# Editing an antibody Fv against ferredoxin

The starting design is an antibody Fv modeled against ferredoxin, a small iron-sulfur electron carrier. All structures and effects on binding described here are computed, and none has been tested experimentally.

Target sequence: MAIMITDECINCGACEPECPNNAIYEGGAEWRLSDGTSLHGPQTTPMGNSYDADEANPPKSMDIYFIVTDKCTECQGFHDEPQCAAVCPVDCCVDDPDHRETQEQLLAKKAFLHL

Starting design: VH: DVQLQESGPSLVKPSQTLSLTCSVTGDSITSQPWSWIRKFPGNRLEYMGYVKRKGDAEYNPSLKSRISITRDTSKNQYYLDLNSVTTEDTATYYCANAALQYWGQGTLVTVSA VL: DIVLTQSPATLSVTPGNSVSLSCRASQSIRRVLHWYQQKSHESPRLLIKAASKLESGIPSRFSGSGSGTDFTLSINSVETEDFGMYFCQQTIELPFTFGGGTKLEIK

The two are predicted to dock like this:
């Protein structure tokens, strides 16, 4: 499953630099599909969502760090386990039950983000 | 802008309870976790604990038997109660958000007979 | 508890020179280390999160580096407003401990 951040987050920021795809953002920050990826211009993600990779999107949360699901590979192909969960002092980086993905799907997502 | 202000007594006798209030403006007390930190003479800082968005708290294990951090959402305030104080609890007490981005000005509390 | 050891305890510097402050952890804290400045009669100010992320509004002459157990705060071309105390803090596990501080003072 993709990773999500719960309201247990204390906003320490430890998780953000651990993400190999730049999928994690501070609350209130705009995000781009192109951040930390090789993507540019119009894209349709493996999850079926369409973006212009270079255009800003509104924050998913104003109050906590958040994870952009289309950029989250659960660190598959980079690490044995999600690194954001490994550094969180309050265990707020958890499986997202609404986004169940197989290892094959996650590796395909990695290949998509880093063409 | 988020602003925090500590209030409470500057002098507390040994064995009594140290009670402080933090008043928060510019943000709701329920939008993020809020903490208490103290600085002892000699520049030693200690993270005492924080109250979560849902209202329960997490404490430094060294204080867990005598600390309570609570809040009143209608007043947009949160509180420190430290029981059974000794002269070793003399410190400057700060309120801050849990990430320590926003700090109160600090209040010196002296524990003395 | 994770112990953070800061060195030197005091660092004297002439404005315009560059300095590095050390923080060493008793066990790996990965990159979960934060840096604070406290000037006389002021509250602490967050400078750097997670070893190297500069906080908004902090001058670019401040930078942080390190991972595991060894961390460095660097100040490039120290200004007179930079004198004061510097503290490191870990938040990888409770209790969130601080280092003992480094005093940066004018030479």
């Amino acid at each position: 499953m993709a990773i999500m951040i719960t309201d247990e987050c204390i906003n320490c920021g430890a998780c953000e630099p651990e993400c190999p795809n730049n999928a994690i953002y501070e609350g209130g920050a705009e995000w781009r599909l192109s951040d930390g990826t090789s993507l540019h211009g119009p894209q349709t993600t493996p999850m079926g969502n369409s973006y212009d990779a270079d255009e800003a999107n509104p924050p998913k949360s104003m109050d906590i760090y958040f994870i952009v699901t289309d950029k989250c590979t659960e660190c598959q192909g980079f690490h044995d386990e999600p690194q954001c969960a490994a550094v969180c002092p309050v265990d707020c980086c958890v499986d997202d039950p609404d986004h169940r993905e197989t290892q094959e799907q996650l590796l395909a997502k990695k290949a998509f983000l880093h063409l | 802008d988020v602003q925090l202000q500590e209030s409470g007594p500057s002098l507390v006798k040994p064995s009594q309870t140290l009670s402080l209030t933090c008043s928060v403006t510019g943000d709701s007390i329920t939008s993020q976790p809020w903490s208490w930190i103290r600085k002892f003479p000699g520049n030693r800082l200690e993270y005492m604990g924080y109250v979560k968005r849902k209202g329960d708290a997490e404490y430094n294990p060294s204080l867990k038997s005598r600390i309570s951090i609570t809040r009143d959402t209608s007043k947009n305030q949160y509180y420190l109660d430290l029981n059974s104080v000794t002269t070793e609890d003399t410190a400057t007490y700060y309120c801050a958000n849990a990430a320590l981005q926003y700090w109160g000005q600090g209040t010196l509390v002296t524990v003395s007979a | 508890d994770i112990v953070l050891t800061q060195s030197p305890a005091t660092l004297s510097v002439t404005p315009g020179n560059s300095v590095s402050l050390s923080c060493r952890a008793s066990q790996s804290i990965r990159r979960v280390l934060h840096w604070y400045q406290q000037k006389s009669h002021e509250s602490p100010r967050l400078l750097i999160k997670a070893a190297s992320k500069l906080e908004s509004g902090i001058p670019s002459r401040f930078s942080g580096s390190g991972s595991g157990t060894d961390f460095t705060l660097s100040i490039n071309s120290v200004e007179t407003e930079d004198f004061g105390m510097y503290f490191c803090q870990q938040t990888i596990e409770l209790p969130f401990t601080f280092g003992g501080g480094t005093k940066l003072e004018i030479k």

Binder residues carry H: for the heavy chain or L: for the light chain, and residues without a prefix belong to ferredoxin. Numbering runs sequentially along each chain.

The Fv gathers around Ile10, a hydrophobic loop residue that touches H:Pro33, H:Tyr50, H:Ala98 and L:Phe96. Nearby, H:Lys52 forms a salt bridge with Glu8, and H:Arg53 hydrogen bonds to the target's backbone. The light chain meets an acidic helical stretch, pairing L:Lys53 with Glu16 and both L:Arg30 and L:Arg31 with Glu18, while L:Val32 rests against Ala14 and Val87.

Each candidate is made from, and compared with, the best design so far, called the reference.

## H:Arg53 to threonine, H:Lys54 to serine, L:Phe96 to asparagine

According to the prediction, changing H:arginine 53 to threonine, H:lysine 54 to serine and L:phenylalanine 96 to asparagine makes the binder far worse at holding ferredoxin. In the reference, H:Arg53 bonds to the backbone of Asp7, Cys9 and Asp63, L:Phe96 covers Ile10 and Pro89, and H:Lys54 only grazes Asp7. The candidate cannot be placed reliably, so lost reach and lost hydrophobic cover are only plausible causes.

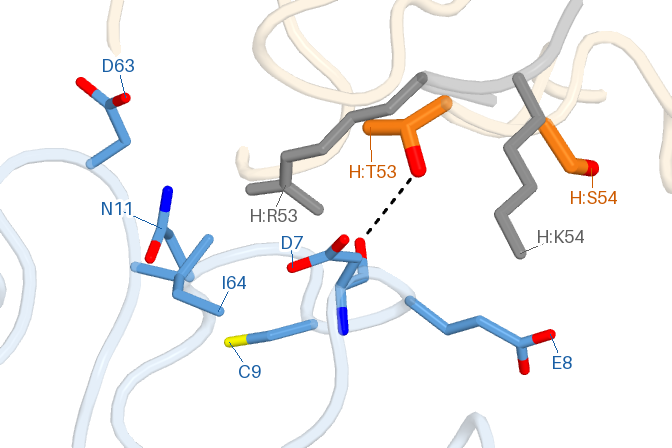
H:Arg53 to threonine and H:Lys54 to serine near Asp7, Cys9 and Asp63, with old side chains gray, new ones orange and target residues blue. These views use one predicted model apiece and draw its polar contacts as dashes; the description keeps to bonds found in a majority of the models.

## H:Ser31 to alanine, H:Tyr50 to glutamate, L:Arg30 to serine

Next to the reference, the candidate changing H:serine 31 to alanine, H:tyrosine 50 to glutamate and L:arginine 30 to serine is predicted to bind far worse. No dependable pose emerges. H:Ser31 has little contact to lose, but the other edits remove a ring from Ile10 and a salt bridge from Glu18. They also make the binder more negative, which probably suits this acidic target poorly.

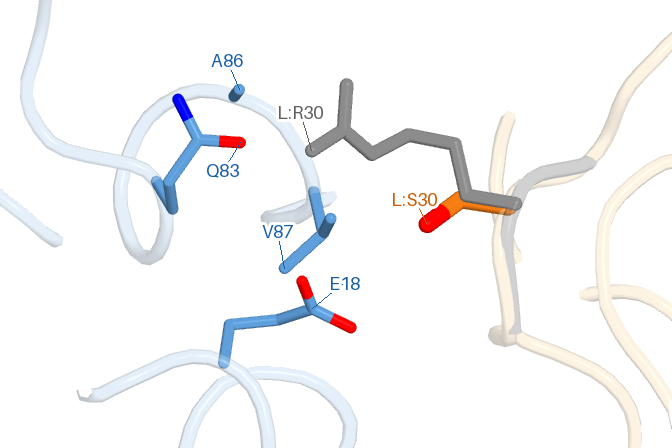
L:Arg30 to serine, overlaid on the reference pose near Glu18, Gln83 and Val87.

## H:Arg53 to isoleucine, H:Ala99 to tyrosine

Changing H:arginine 53 to isoleucine and H:alanine 99 to tyrosine appears to impair modeled binding severely. Isoleucine's side chain cannot donate arginine's hydrogen bonds, and tyrosine may crowd Asn11, where the alanine sits. With the pose uncertain, either edit could be responsible.

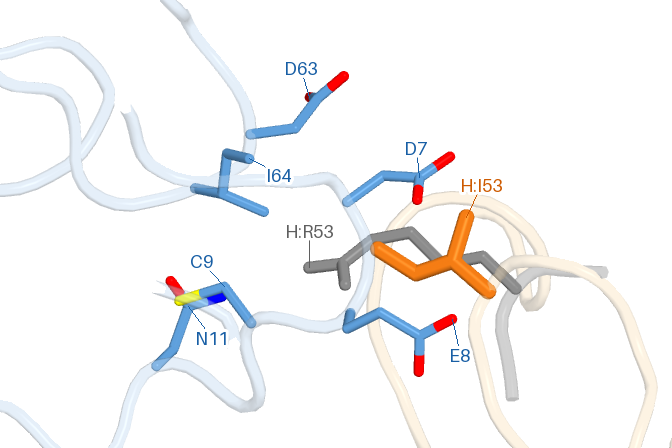
H:Arg53 to isoleucine beside Asp7, Cys9 and Asp63.

## H:Pro33 to leucine, L:Phe96 to glycine

The prediction is that changing H:proline 33 to leucine and L:phenylalanine 96 to glycine greatly loosens the binder's hold. Both original residues touch Ile10, and their replacements have no trustworthy placement. Glycine may leave a cavity, while leucine trades a compact, rigid ring for a longer, flexible side chain.

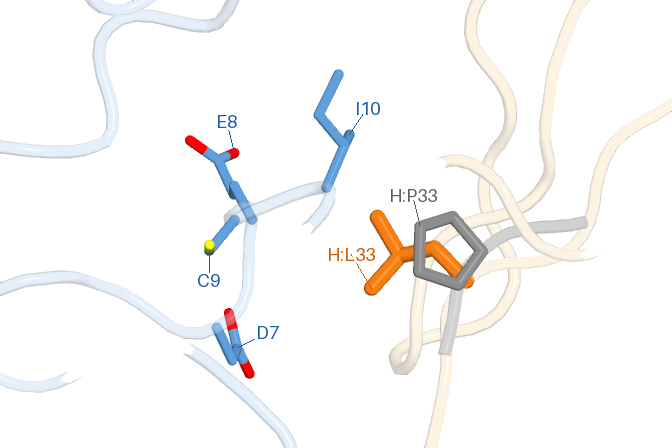
H:Pro33 to leucine beside the target loop from Asp7 to Ile10.

## H:Ala98 to phenylalanine

Compared with the reference, the H:alanine 98 to phenylalanine candidate is expected to bind far worse. Alanine's methyl group lies against Ile10, and this edit alone leaves the complex without a convincing pose. The likely lesson is that a hydrophobic site can still be too tight for a larger hydrophobic residue.

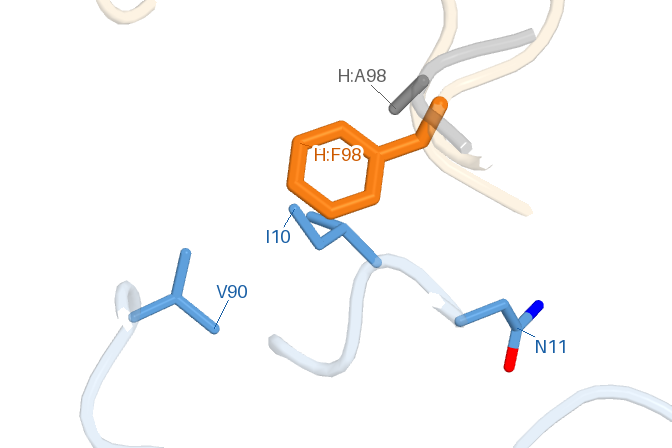
H:Ala98 to phenylalanine, overlaid on the reference pose near Ile10, Asn11 and Val90.

## H:Ala99 to tyrosine, L:Val32 to methionine

Changing H:alanine 99 to tyrosine and L:valine 32 to methionine appears to weaken predicted binding sharply. The small originals already reach the target, H:Ala99 at Asn11 and L:Val32 at Ala14 and Val87. Extra bulk may push the surfaces apart, though no reliable structure shows this.

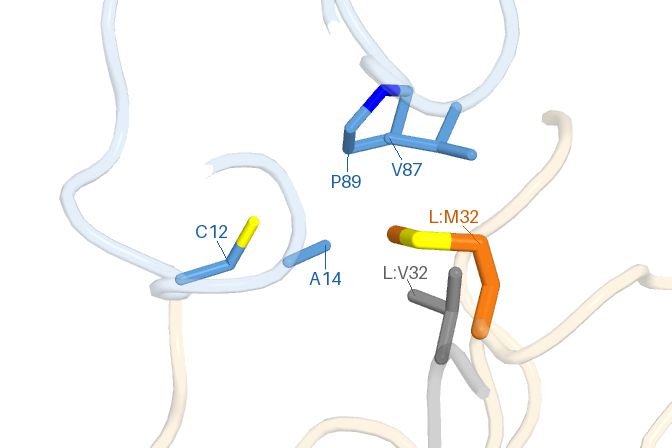
L:Val32 to methionine among Cys12, Ala14, Val87 and Pro89.

## L:Arg30 to methionine, L:Val32 to tyrosine, L:Thr91 to tryptophan

In the model, changing L:arginine 30 to methionine, L:valine 32 to tyrosine and L:threonine 91 to tryptophan makes the binder much poorer at holding ferredoxin. Methionine gives up the charge that pairs with Glu18, and large rings replace a snug valine and a threonine that skims Cys12 and Pro89. Crowding is possible, but the new contacts are unresolved.

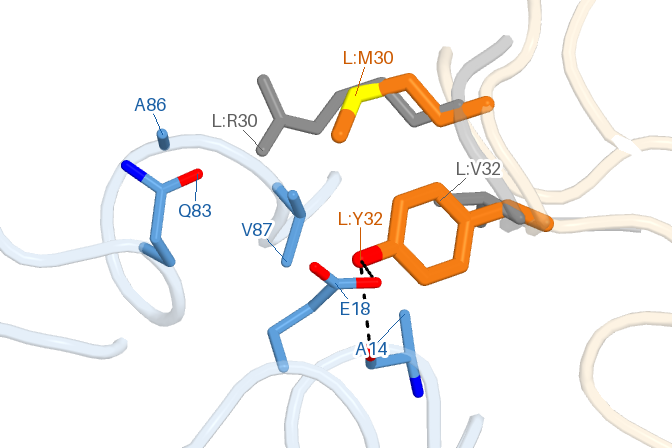
L:Val32 to tyrosine and L:Arg30 to methionine near Ala14, Glu18 and Val87.

## H:Tyr50 to tryptophan, H:Ala98 to phenylalanine, H:Ala99 to leucine

Against the reference, computed binding is far worse after changing H:tyrosine 50 to tryptophan, H:alanine 98 to phenylalanine and H:alanine 99 to leucine. Every edit enlarges a residue touching Ile10 or Asn11, and no clear pose results. H:Phe98 is damaging by itself, so this says little about its companions.

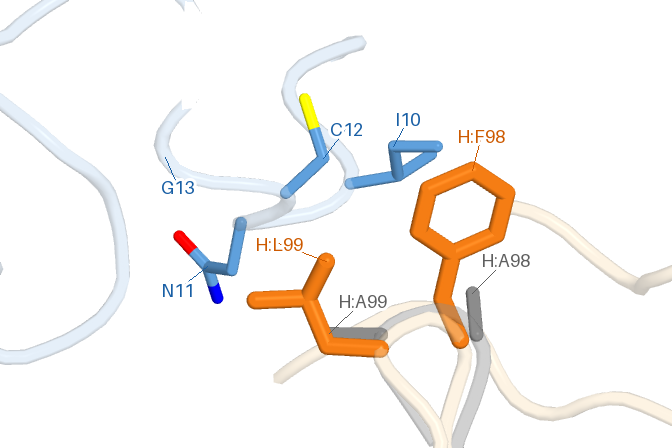
H:Ala99 to leucine and H:Ala98 to phenylalanine, overlaid on the reference pose near Ile10 and Asn11.

## H:Pro33 to alanine, H:Tyr50 to glutamate, H:Ala98 to valine

Changing H:proline 33 to alanine, H:tyrosine 50 to glutamate and H:alanine 98 to valine is predicted to leave the binder with a far weaker hold. All three originals surround Ile10. Reshaping that pocket while adding a charge probably spoils the fit, although the candidate's placement is too uncertain to tell.

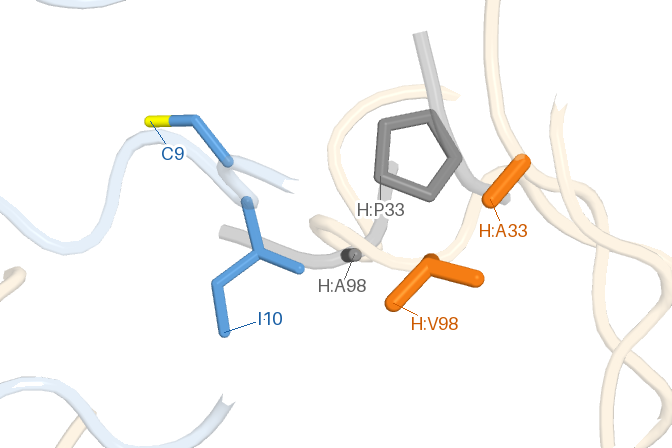
H:Pro33 to alanine and H:Ala98 to valine beside Cys9 and Ile10.

## L:Arg30 to tyrosine

According to the prediction, changing L:arginine 30 to tyrosine makes the binder about as good at holding ferredoxin as before. The salt bridge to Glu18 and hydrogen bond to Gln83 disappear, while the ring keeps contact with Val87 and adds Ala86. Nonpolar packing seems to compensate for the polar losses. The starting design remains the reference.

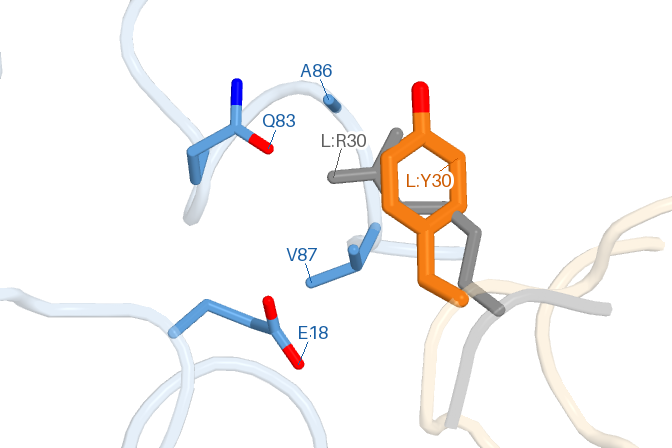
L:Arg30 to tyrosine near Glu18, Gln83, Ala86 and Val87.

## L:His34 to tyrosine, L:Ile92 to phenylalanine

Next to the reference, the candidate changing L:histidine 34 to tyrosine and L:isoleucine 92 to phenylalanine is predicted to bind better. Both originals hardly reach the target. Now L:Tyr34 lies against Cys12 and hydrogen bonds to its backbone, and L:Phe92 rests on Val87, although H:Ala99 loses contact with Asn11. The longer side chains plausibly close gaps, but their contributions cannot be separated. Both edits enter the new reference.

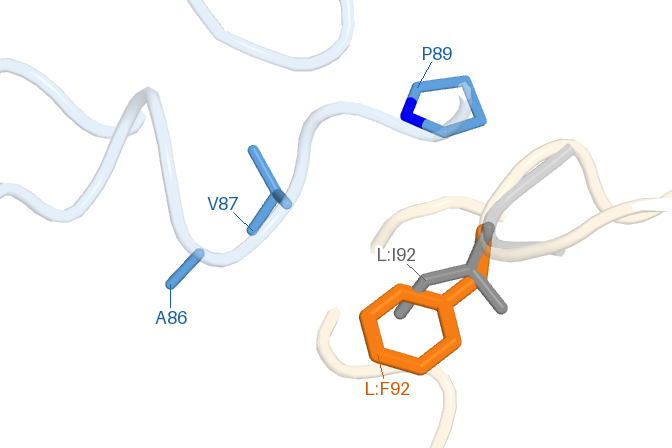
L:Ile92 to phenylalanine beside Ala86, Val87 and Pro89.

## H:Tyr50 to arginine

Changing H:tyrosine 50 to arginine appears to impair computed binding greatly. Tyrosine offers Ile10 a broad ring, and with arginine the model finds no credible pose. Even on an acidic target, a flexible positive side chain seems a poor partner for a nonpolar spot.

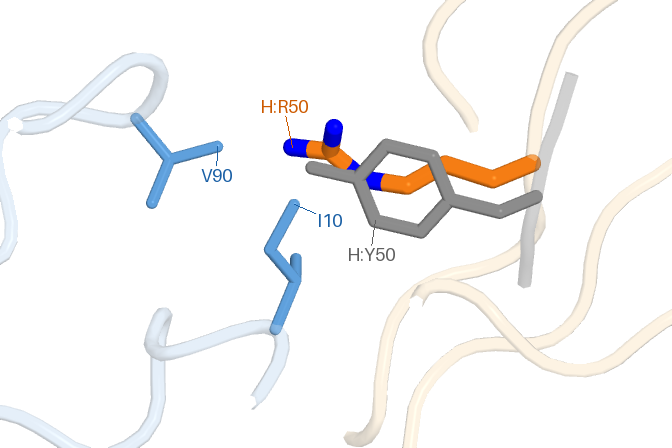
H:Tyr50 to arginine near Ile10 and Val90.

## H:Lys52 to histidine, H:Arg53 to leucine, L:Phe92 to valine

By the model's estimate, changing H:lysine 52 to histidine, H:arginine 53 to leucine and L:phenylalanine 92 to valine makes the binder far worse at holding the target. Histidine, shorter and mostly neutral, is unlikely to keep the Glu8 salt bridge. Leucine cannot reproduce arginine's bonds to the backbone, and valine may fall short of Val87. These remain inferences without a settled pose.

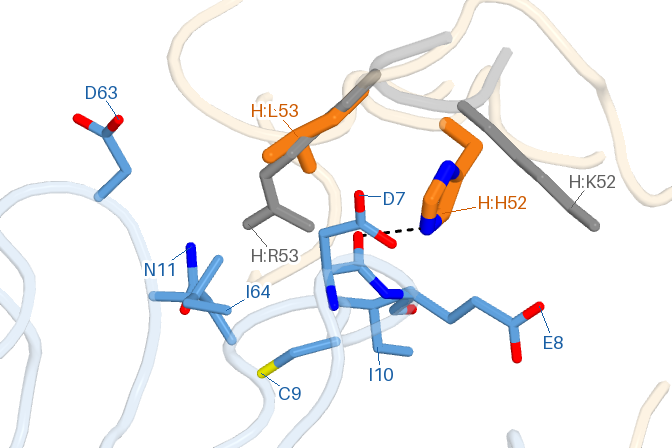
H:Arg53 to leucine and H:Lys52 to histidine near Asp7, Glu8, Cys9 and Asp63.

## L:Thr91 to phenylalanine

Relative to the reference, the L:threonine 91 to phenylalanine candidate is expected to bind better. Threonine only brushes Cys12 and Pro89, whereas the ring presses against Ile10 and Cys12, apparently filling spare room beside the central pocket. Elsewhere, H:Ala99 regains Asn11 and L:Tyr34 adds a hydrogen bond to the Ala14 backbone, while L:Phe92 eases off Val87. This candidate becomes the reference.

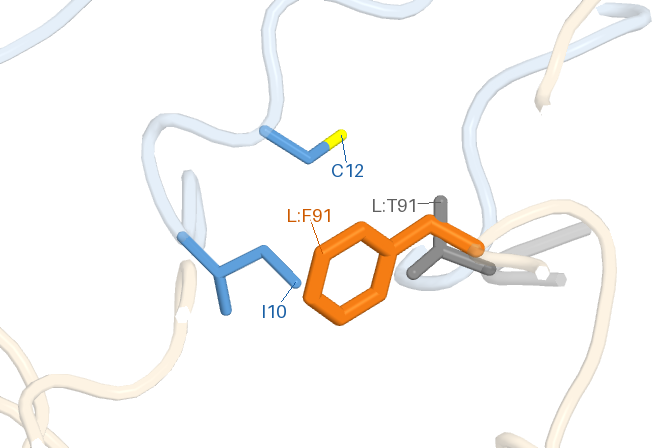
L:Thr91 to phenylalanine beside Ile10 and Cys12.

## H:Arg53 to histidine, L:Phe91 to valine, L:Phe96 to tryptophan

Changing H:arginine 53 to histidine, L:phenylalanine 91 to valine and L:phenylalanine 96 to tryptophan appears to reduce predicted binding steeply. H:His53 touches Asp7 but makes none of arginine's backbone hydrogen bonds, and L:Val91 meets Pro89 instead of Ile10 and Cys12. H:Lys52 also loses its packing against Glu8, and L:Tyr34 its bond to Ala14. L:Trp96 keeps Ile10 and Pro89 and adds Val90, seemingly too little to compensate.

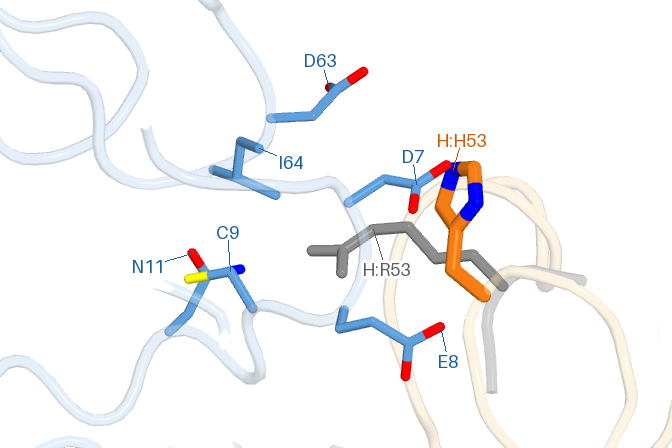
H:Arg53 to histidine near Asp7, Cys9 and Asp63.

## H:Glu58 to threonine, L:Phe91 to threonine

The prediction is that changing H:glutamate 58 to threonine and L:phenylalanine 91 to threonine weakens the binder's hold. Neither residue at H:58 makes lasting contact with the target. Restoring L:Thr91 removes the packing against Ile10 and Cys12 and reverses the neighboring shifts at Asn11, Ala14 and Val87. Since the ring helps when introduced alone, its removal is the likelier cause.

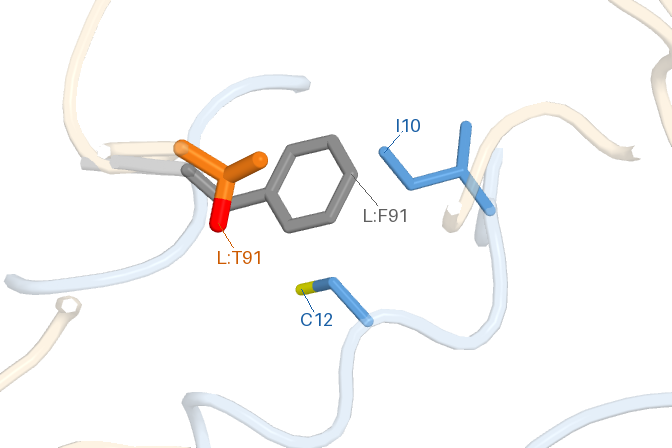
L:Phe91 to threonine beside Ile10 and Cys12.

## L:Phe91 to threonine, L:Phe92 to arginine, L:Leu94 to serine

Beside the reference, modeled binding is far worse after changing L:phenylalanine 91 to threonine, L:phenylalanine 92 to arginine and L:leucine 94 to serine. The ring against Ile10 and Cys12 is gone again, as is the bond from L:Tyr34 to Ala14, and L:Ser94 loses leucine's faint touch on Pro89. The Glu18 salt bridge passes from L:Arg31 to L:Arg30. L:Arg92 bonds to the Ala86 backbone and contacts Val87, but these gains apparently cannot offset the losses.

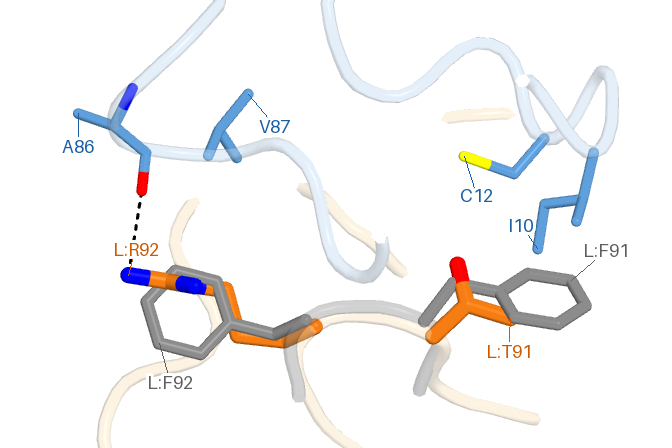
L:Phe91 to threonine and L:Phe92 to arginine near Ile10, Cys12, Ala86 and Val87.

## L:Arg30 to tryptophan, L:Ala50 to valine, L:Leu94 to glutamine

Changing L:arginine 30 to tryptophan, L:alanine 50 to valine and L:leucine 94 to glutamine appears to improve predicted binding. In the reference, L:Arg30 bonds to Gln83 and touches Val87, while tryptophan spreads across Glu18, Gln83, Ala86 and Val87. The other edits firm up marginal contacts: L:Val50 sits against Pro17, and L:Gln94 hydrogen bonds to the Pro89 backbone.

L:Arg31 also gains packing against Pro17 and L:Phe92 against Val87, though L:Tyr34 loses its bond to Ala14. Broader coverage may explain the gain, which cannot be assigned to any one edit. All three are carried forward.

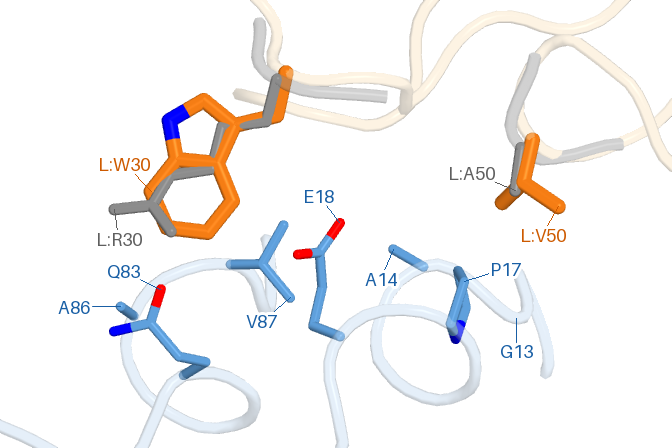
L:Arg30 to tryptophan and L:Ala50 to valine near Pro17, Glu18, Gln83, Ala86 and Val87.

## The resulting design

This last candidate is the best overall and is predicted to bind far better than the start. Its heavy chain is unchanged, and its light chain gains L:Trp30, L:Tyr34, L:Val50, L:Phe91, L:Phe92 and L:Gln94.

Final design: VH: DVQLQESGPSLVKPSQTLSLTCSVTGDSITSQPWSWIRKFPGNRLEYMGYVKRKGDAEYNPSLKSRISITRDTSKNQYYLDLNSVTTEDTATYYCANAALQYWGQGTLVTVSA VL: DIVLTQSPATLSVTPGNSVSLSCRASQSIWRVLYWYQQKSHESPRLLIKVASKLESGIPSRFSGSGSGTDFTLSINSVETEDFGMYFCQQFFEQPFTFGGGTKLEIK

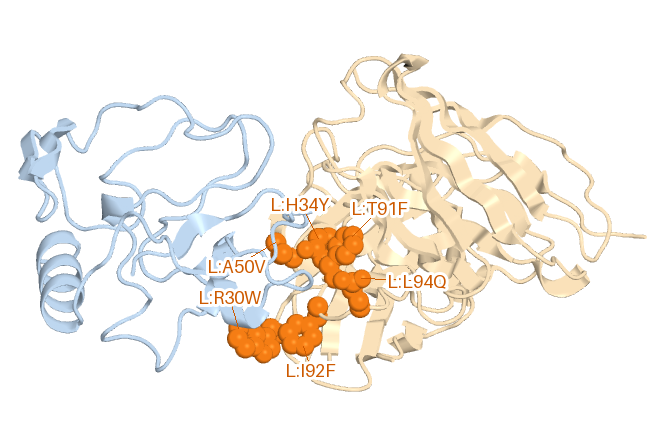
The final complex, with ferredoxin pale blue, the binder pale orange and side chains that differ from the start as orange spheres.

## What ferredoxin wants from a binder

The predictions favor a close hydrophobic enclosure for Ile10, with compact residues at H:Pro33 and H:Ala98 and aromatic rings at H:Tyr50, L:Phe91 and L:Phe96. Around it, they favor long, positive side chains with specific partners: H:Lys52 for Glu8, L:Lys53 for Glu16, L:Arg31 for Glu18, and H:Arg53 for the backbone of Asp7, Cys9 and Asp63. Every candidate replacing H:Arg53 fares far worse, though each carries other edits too.

The modeled gains come mostly where the light chain starts out just short of the target. Phenylalanine at L:91 has the clearest support. Aromatics at L:30, L:34 and L:92, valine at L:50 and a hydrogen bond donor at L:94 are supported as parts of combinations.

The predictions argue most directly against a bulky ring at H:98 and arginine at H:50. With less certainty, they also discourage glutamate at H:50, enlarging H:Ala99 or L:Val32, and stripping the ring from L:Phe96.